# Fitting a helical minibinder to a UPF0235 protein

An arginine on one strand of the bacterial UPF0235 protein CO611_05900 offered a binder two kinds of chemistry: a charged tip that could pair with acids, and a hydrocarbon stem against which nonpolar side chains could rest. This protein was the target for a 75-residue minibinder. All structures and binding effects described here were predicted by computation, and none was measured in a laboratory.

Target sequence: MRVLQLKVKPNARSQSLTEGEDGIWLAQLKSPPVDGKANAELIALLAKHFGCRKSDVQIKTGAGSRLKRVLLPE

Starting binder: SLSLAEQVLLLLARLLRLMARNPKAREEGYRFYRYARRKVMKMIKEGKPDDPENQEELKELYEIAKSMIEEYESQ

Co-folded model of the target and the binder:
Amino acid sequence: MRVLQLKVKPNARSQSLTEGEDGIWLAQLKSPPVDGKANAELIALLAKHFGCRKSDVQIKTGAGSRLKRVLLPE
Amino acid sequence: SLSLAEQVLLLLARLLRLMARNPKAREEGYRFYRYARRKVMKMIKEGKPDDPENQEELKELYEIAKSMIEEYESQ
């Protein structure tokens, strides 16, 4: 298991996921930041990018925040 | 009473001390410490820590720092 630190930018024109120089990732999401929609898109994006199941992705800290800690498989 | 920026800086100092005792925490803790310290110091240098956007970011940094401290202290 590893912890990924990332910042979410919701309501983006396009979806992207990039690693910053400081090791904090940036996730641009098309979804609005309401009713868990952005979090669901984030989980799907991370699962696809890291090749794991959506159920393996756990938001540890910051579920209602742009800055998050997320638990992933190695 | 402490400002939110001062509260975040105190949590970062506490995180640094916890990393000295918990090798598992050091890589994640160091990344966050560098990131958060840089953000807070920029706000202070620009004289704008009380701006609403900066206050929102400070709350986010506070939440992450507190969560990491709680995790590392629980062993």

That arginine, target Arg69, formed salt bridges with Glu28 on the binder's second helix and Glu71 on its third. Each candidate below was made from, and compared with, the template, meaning the best design up to that point.

## The two contact helices

The first candidate was Arg38Lys/Glu57Asp/Ile64Met. On helix 2, Arg38 had paired with target Asp22. On helix 3, Glu57 had paired with target Lys7, and Ile64 had rested against target Thr61, Leu67, Lys68 and Arg69. The variant was expected to bind more tightly than the starting design and became the template.

Met64 kept those contacts except Thr61, Asp57 reached both Lys7 and Arg66 of the target, and Lys38 had no steady partner. Binder Glu53 and Glu63 lost their contacts, and binder Ser67 lost its hydrogen bond to target Thr61. Flexible methionine may have fitted the strand better, but this candidate alone could not assign the credit.

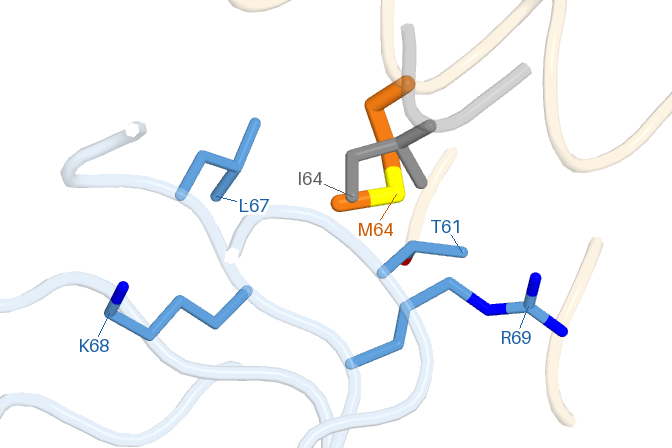
Ile64Met, with the old side chain in gray, the new one in orange, and target Thr61, Leu67, Lys68 and Arg69 in blue. Here and below, any dashes link polar atoms that lie close in one sampled model; the text goes by what most predictions agree on, which may be fewer bonds.

Tyr35Asn/Glu60Asp/Met68Gln changed a tyrosine lying against target Asp22 and Ile24, a glutamate paired with target Arg66, and a methionine touching target Arg69. It was predicted to leave the binder far less able to bind. No reliable bound arrangement emerged. Lost nonpolar surface and a shorter acid were both possible causes.

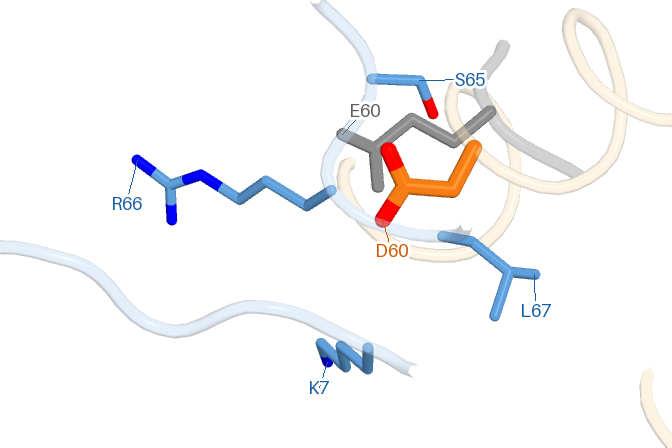
Glu60Asp beside target Lys7, Ser65, Arg66 and Leu67.

Ser67Glu replaced a helix 3 serine that only grazed target Thr61 and Arg69. Modelled binding resembled that of the template, which was retained. The glutamate leaned on Thr61 and hydrogen-bonded to it, perhaps gaining only enough to repay the cost of shedding water from its charge.

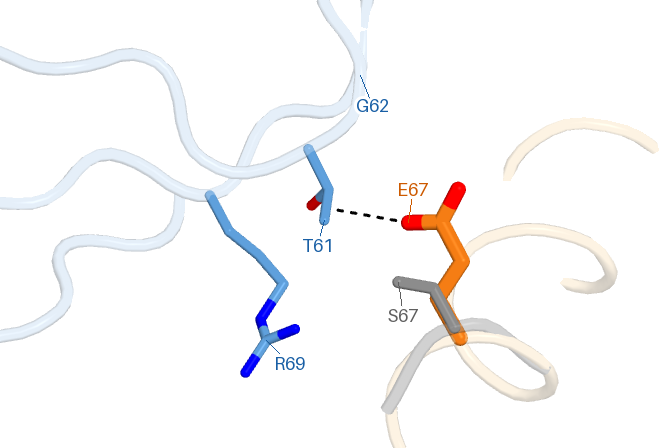
Ser67Glu beside target Thr61, Gly62 and Arg69.

## Side chains over the target's strands

Asp51Glu/Gln55Arg/Met64Phe altered a loop residue and a helix 3 residue without steady target contacts, along with the methionine over target Leu67, Lys68 and Arg69. The combination left predicted binding about where it was and was not carried forward. Phe64 kept the methionine's partners and added target Gln5, while binder Asp57 lost its bridge to target Lys7. The site apparently had room for a phenyl ring.

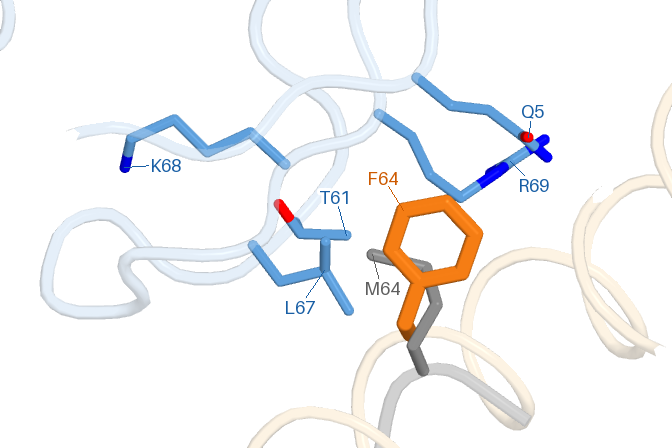
Met64Phe among target Gln5, Thr61, Leu67, Lys68 and Arg69.

Tyr35Asn, now alone, removed the helix 2 ring that covered target Asp22 and Ile24. The variant was expected to bind far less tightly than the template, and it could not be placed on the target with confidence. A small polar amide probably could not replace the ring's broad contact with isoleucine. This substitution could have been enough to explain the earlier result with Tyr35Asn/Glu60Asp/Met68Gln.

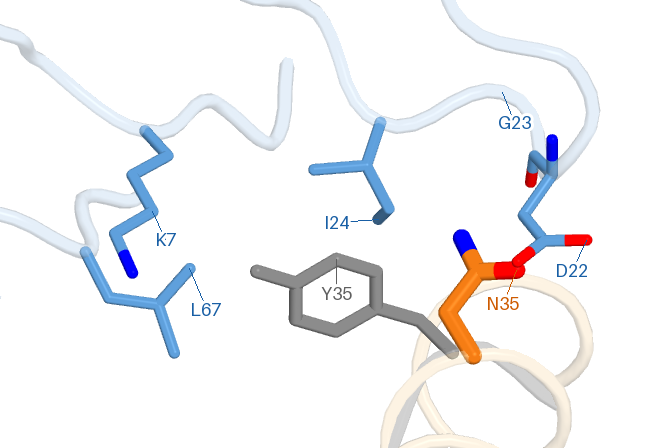
Tyr35Asn laid onto the template's pose, near target Asp22, Gly23 and Ile24.

Met64Arg put a charge where methionine had touched target Leu67, Lys68 and Arg69. It was predicted to leave the binder far less able to bind, and gave no dependable complex. Arginine is also long and flexible, so the likely problem was its positive charge beside a leucine and two basic residues.

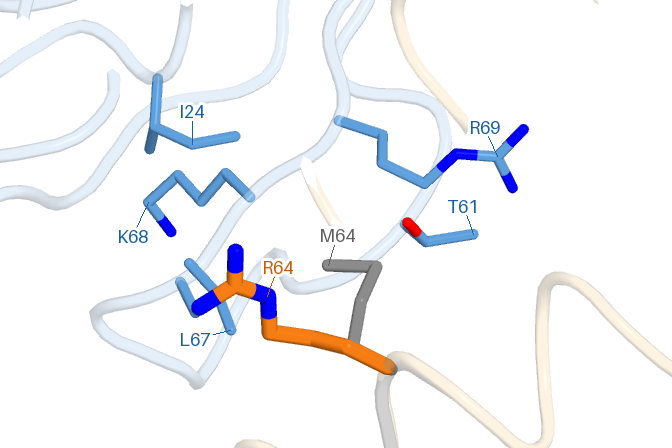
Met64Arg laid onto the template's pose, near target Leu67, Lys68 and Arg69.

Glu28His/Met64Ser shrank that same methionine and replaced a glutamate that touched target Val3 and Gln5, made a backbone hydrogen bond with Gln5, and paired with target Arg69. Computed binding trailed that of the template by a wide margin. The binder's position was uncertain, and losing either the salt bridge or the nonpolar packing might have been responsible.

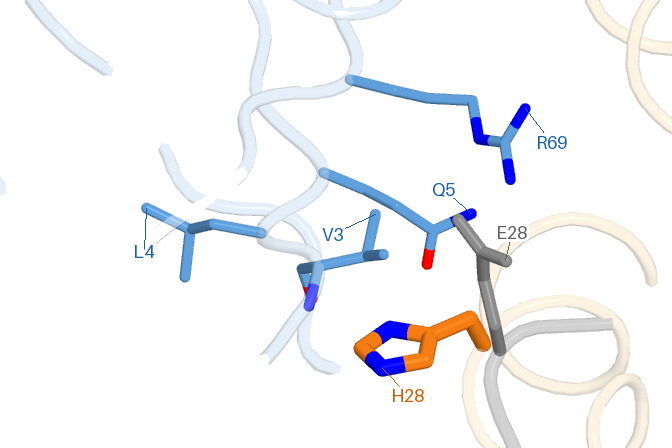
Glu28His laid onto the template's pose, near target Val3, Leu4, Gln5 and Arg69.

## Around the target's arginines

Glu28Met/Arg31Leu/Glu60Trp exchanged charged residues for hydrophobic ones. Glu28 and Glu60 had formed salt bridges with target Arg69 and Arg66, respectively, and Arg31 had rested on target Gly23. Together the substitutions severely impaired predicted binding, leaving no trustworthy structure to inspect. Added hydrophobic bulk seemingly could not make up for the missing charge pairs.

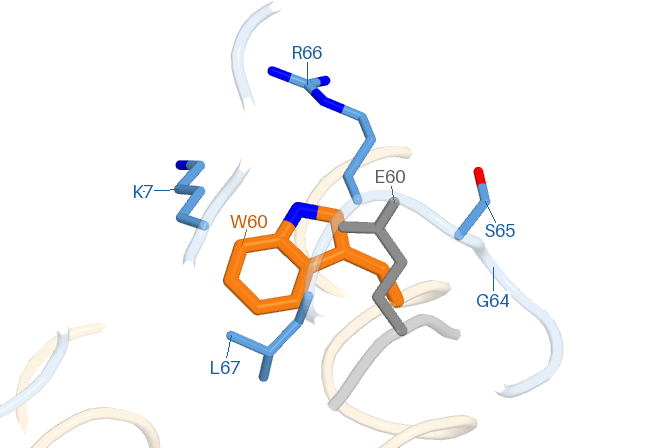
Glu60Trp near target Lys7, Ser65, Arg66 and Leu67.

Met68Leu changed the helix 3 residue lying against target Arg69. The variant was expected to bind more tightly and became the template. Leu68 kept that contact, and binder Lys38 gained a salt bridge with target Asp22. Leucine has fewer rotatable bonds than methionine, so it may have supplied similar packing while giving up less freedom.

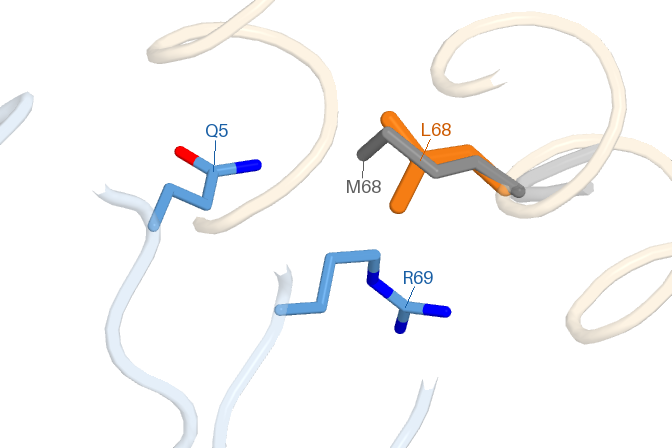
Met68Leu beside target Gln5 and Arg69.

Ser67Glu/Ile69Val replaced the serine, which now rested on target Thr61, and a nearby binder isoleucine with no steady target contact. The pair was predicted to leave the binder less able to bind. Glu67 only brushed target Thr61 and Gly62, and Val69 found no partner. Because Ser67Glu alone had been neutral, the cost might have come from the valine or from the changed template.

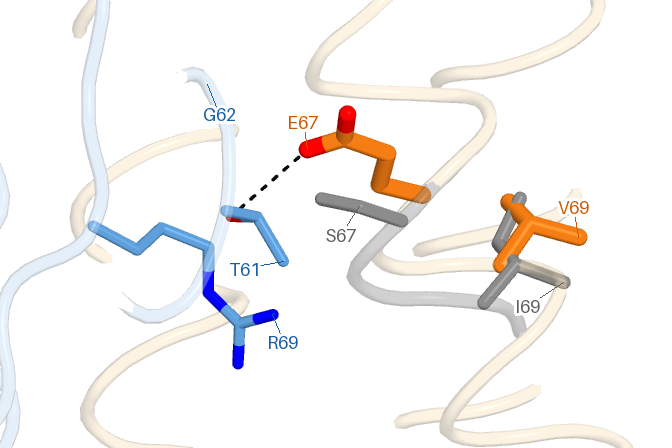
Ser67Glu/Ile69Val with target Thr61, Gly62 and Arg69.

Gln7Glu/Asp57Glu added an acid on helix 1, where glutamine had made no steady target contact, and lengthened the acid paired with target Lys7 and Arg66. Modelled binding surpassed that of the template, and both substitutions were carried forward.

The restored Glu57 paired only with target Lys7, and binder Lys39 no longer sat close to that like charge. Binder Glu7 made no lasting contact. Reduced repulsion, or a more negative binder facing a basic site, could have helped, but the two substitutions were not separated.

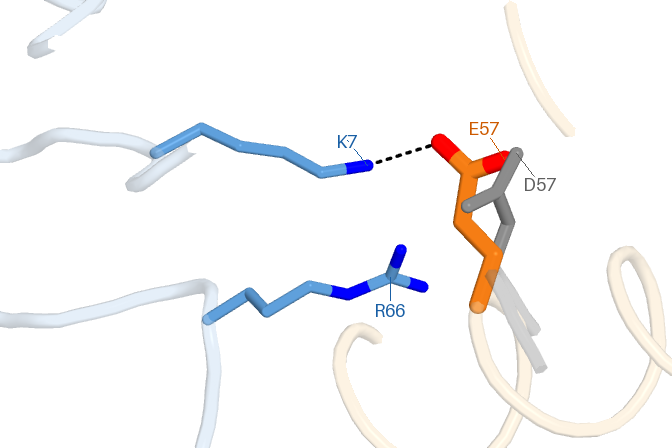
Asp57Glu beside target Lys7 and Arg66.

Glu60Ile replaced the helix 3 acid that both lay against target Arg66 and paired with its charge. This single substitution greatly weakened predicted binding. Ile60 still touched Arg66, and both it and binder Phe32 gained contact with target Leu67. The salt bridge therefore seemed to matter much more than the extra packing.

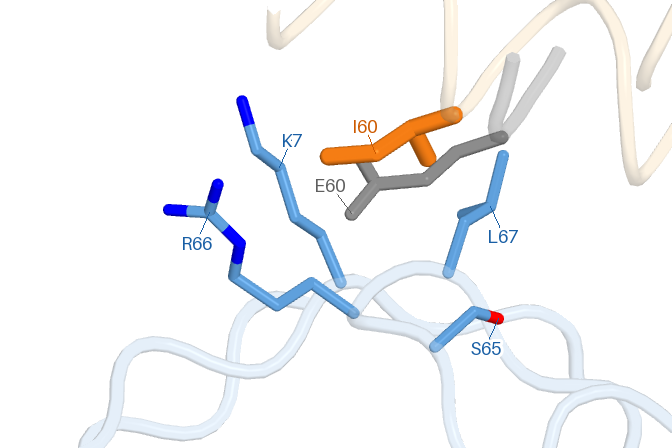
Glu60Ile beside target Lys7, Ser65, Arg66 and Leu67.

Glu60Gln/Met64Trp/Ser67Glu ran along helix 3, changing the partners of target Arg66, of the target strand from Leu67 to Arg69, and of target Thr61. The variant was expected to bind far less tightly, and no convincing placement was found. Glutamine kept glutamate's shape without its charge, and tryptophan may have been too large, although neither effect was isolated.

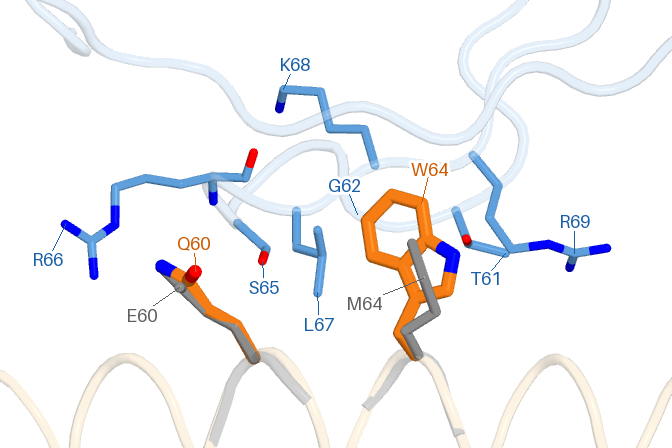
Glu60Gln/Met64Trp laid onto the template's pose, near target Thr61, Arg66, Leu67 and Arg69.

## The rim and center of the interface

Arg31Ser/Glu53Tyr/Glu60Trp replaced an arginine lying on target Gly23 and Ile24, a glutamate without a steady partner, and the acid paired with target Arg66. It was predicted to leave the binder far less able to bind. The bound geometry was unresolved, but the result fitted a need for glutamate at binder position 60.

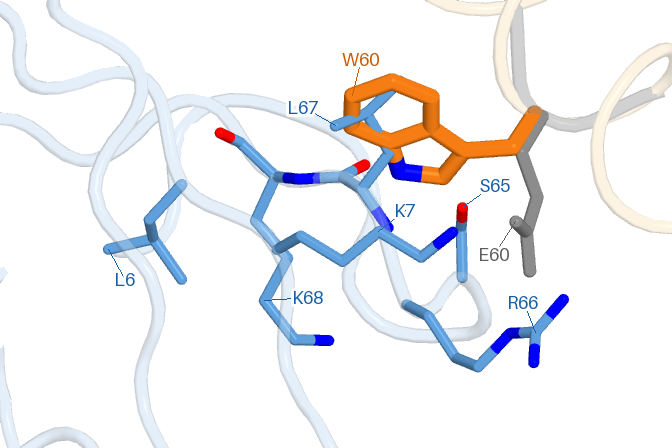
Glu60Trp laid onto the template's pose, near target Lys7, Ser65, Arg66 and Leu67.

Ala20Lys changed a helix 1 residue that had no steady contact with the target. Computed binding trailed that of the template. Lys20 made no contact either, while binder Arg31 lost its hold on target Ile24. The contacts did not explain how the substitution caused this.

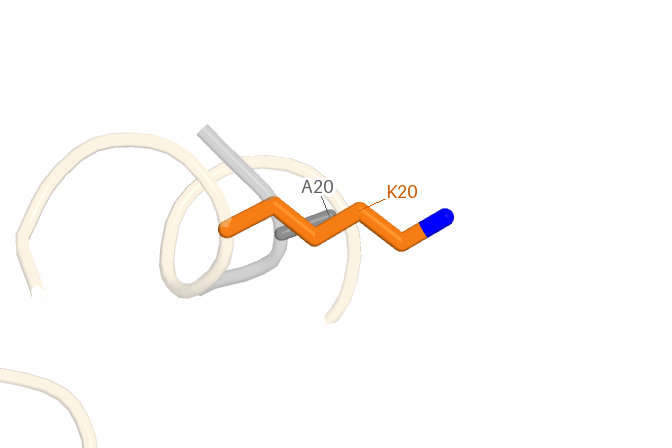
Ala20Lys, with no target residue close enough to be drawn.

Arg31Glu/Phe32Trp/Glu60Met reversed the charge over target Gly23 and Ile24, enlarged a ring that skimmed target Gln5, Ile24 and Leu67, and removed the acid paired with target Arg66. The combination sharply reduced predicted binding.

The binder shifted, so that Met60 lay against target Val3 and Gln5, with a backbone hydrogen bond to the latter. Glu31 and Trp32 made only glancing contacts, binder Glu28 lost target Gln5, and binder Lys38 lost target Asp22. The new contacts probably reflected a poorer alternative fit.

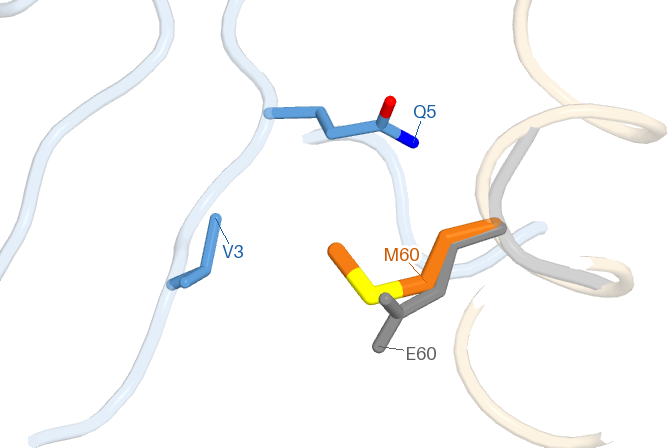
Glu60Met near target Val3 and Gln5, with the old binder laid onto the new pose.

Met64Ile restored the starting residue where methionine covered target Leu67, Lys68 and Arg69. The variant was expected to bind less tightly than the template. Ile64 kept these contacts and regained target Thr61, but binder Lys38 lost its salt bridge and binder Lys39 again approached target Lys7. Isoleucine branches close to the backbone and may have seated the helices less favorably, suggesting that methionine had contributed to the first candidate's gain.

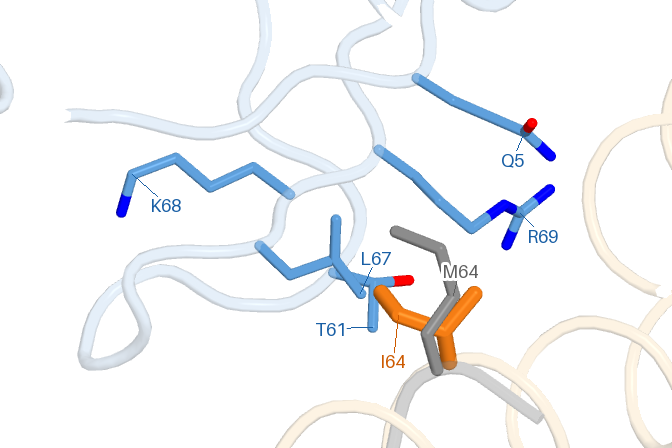
Met64Ile among target Gln5, Thr61, Leu67, Lys68 and Arg69.

Tyr35Glu/Glu60Ile/Glu63Lys changed the ring over target Asp22 and Ile24, the partner of target Arg66, and a glutamate that grazed target Ser65. Modelled binding fell far behind that of the template, with no reliable complex. Single substitutions at binder positions 35 and 60 had already been costly, so the effect of Lys63 could not be judged.

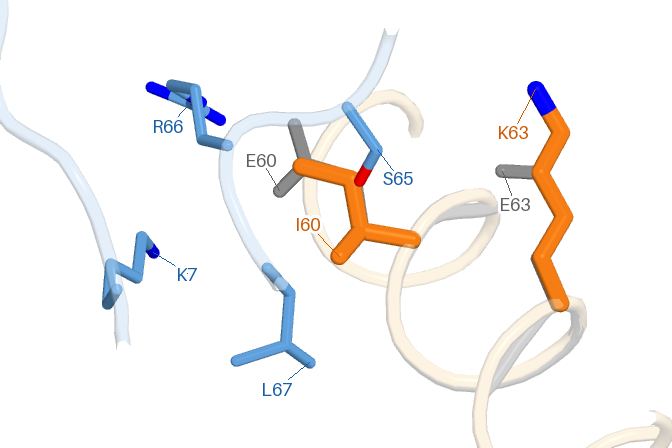
Glu60Ile/Glu63Lys laid onto the template's pose, near target Lys7, Ser65, Arg66 and Leu67.

## The whole interface

The best design carried Gln7Glu/Arg38Lys/Ile64Met/Met68Leu, with position 57 back at its original glutamate. It was predicted to bind far better than the starting design, through a confidently modelled interface.

Final binder: SLSLAEEVLLLLARLLRLMARNPKAREEGYRFYRYARKKVMKMIKEGKPDDPENQEELKELYEMAKSLIEEYESQ

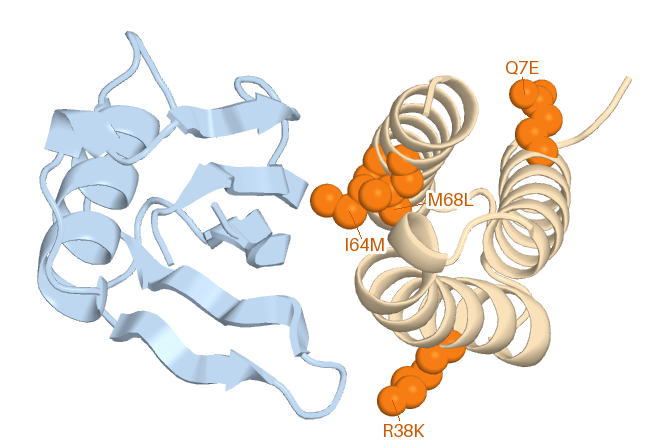
The final complex, with the target in pale blue, the binder in pale orange, and side chains that differ from the start as orange spheres.

The predictions favored a binder that surrounded nonpolar contacts with complementary charges. The clearest preferences were for Tyr35 over target Asp22 and Ile24, Glu60 against target Arg66, and Met64 on the target strand from Leu67 to Arg69. At binder position 64, phenylalanine appeared tolerable and isoleucine was less suitable, while at position 68 leucine was preferred to methionine.

The favored design also placed Glu28 and Glu71 against target Arg69, with Glu71 reaching target Lys60 too. Glu57 faced target Lys7, and Arg34 and Lys38 faced target Asp22, although none of these pairs was tested alone.

The predictions argued against trading the ring at binder position 35 for a small polar group, putting a positive charge at 64 or 20, or giving up the glutamate at 60, even when its replacement touched more of the target.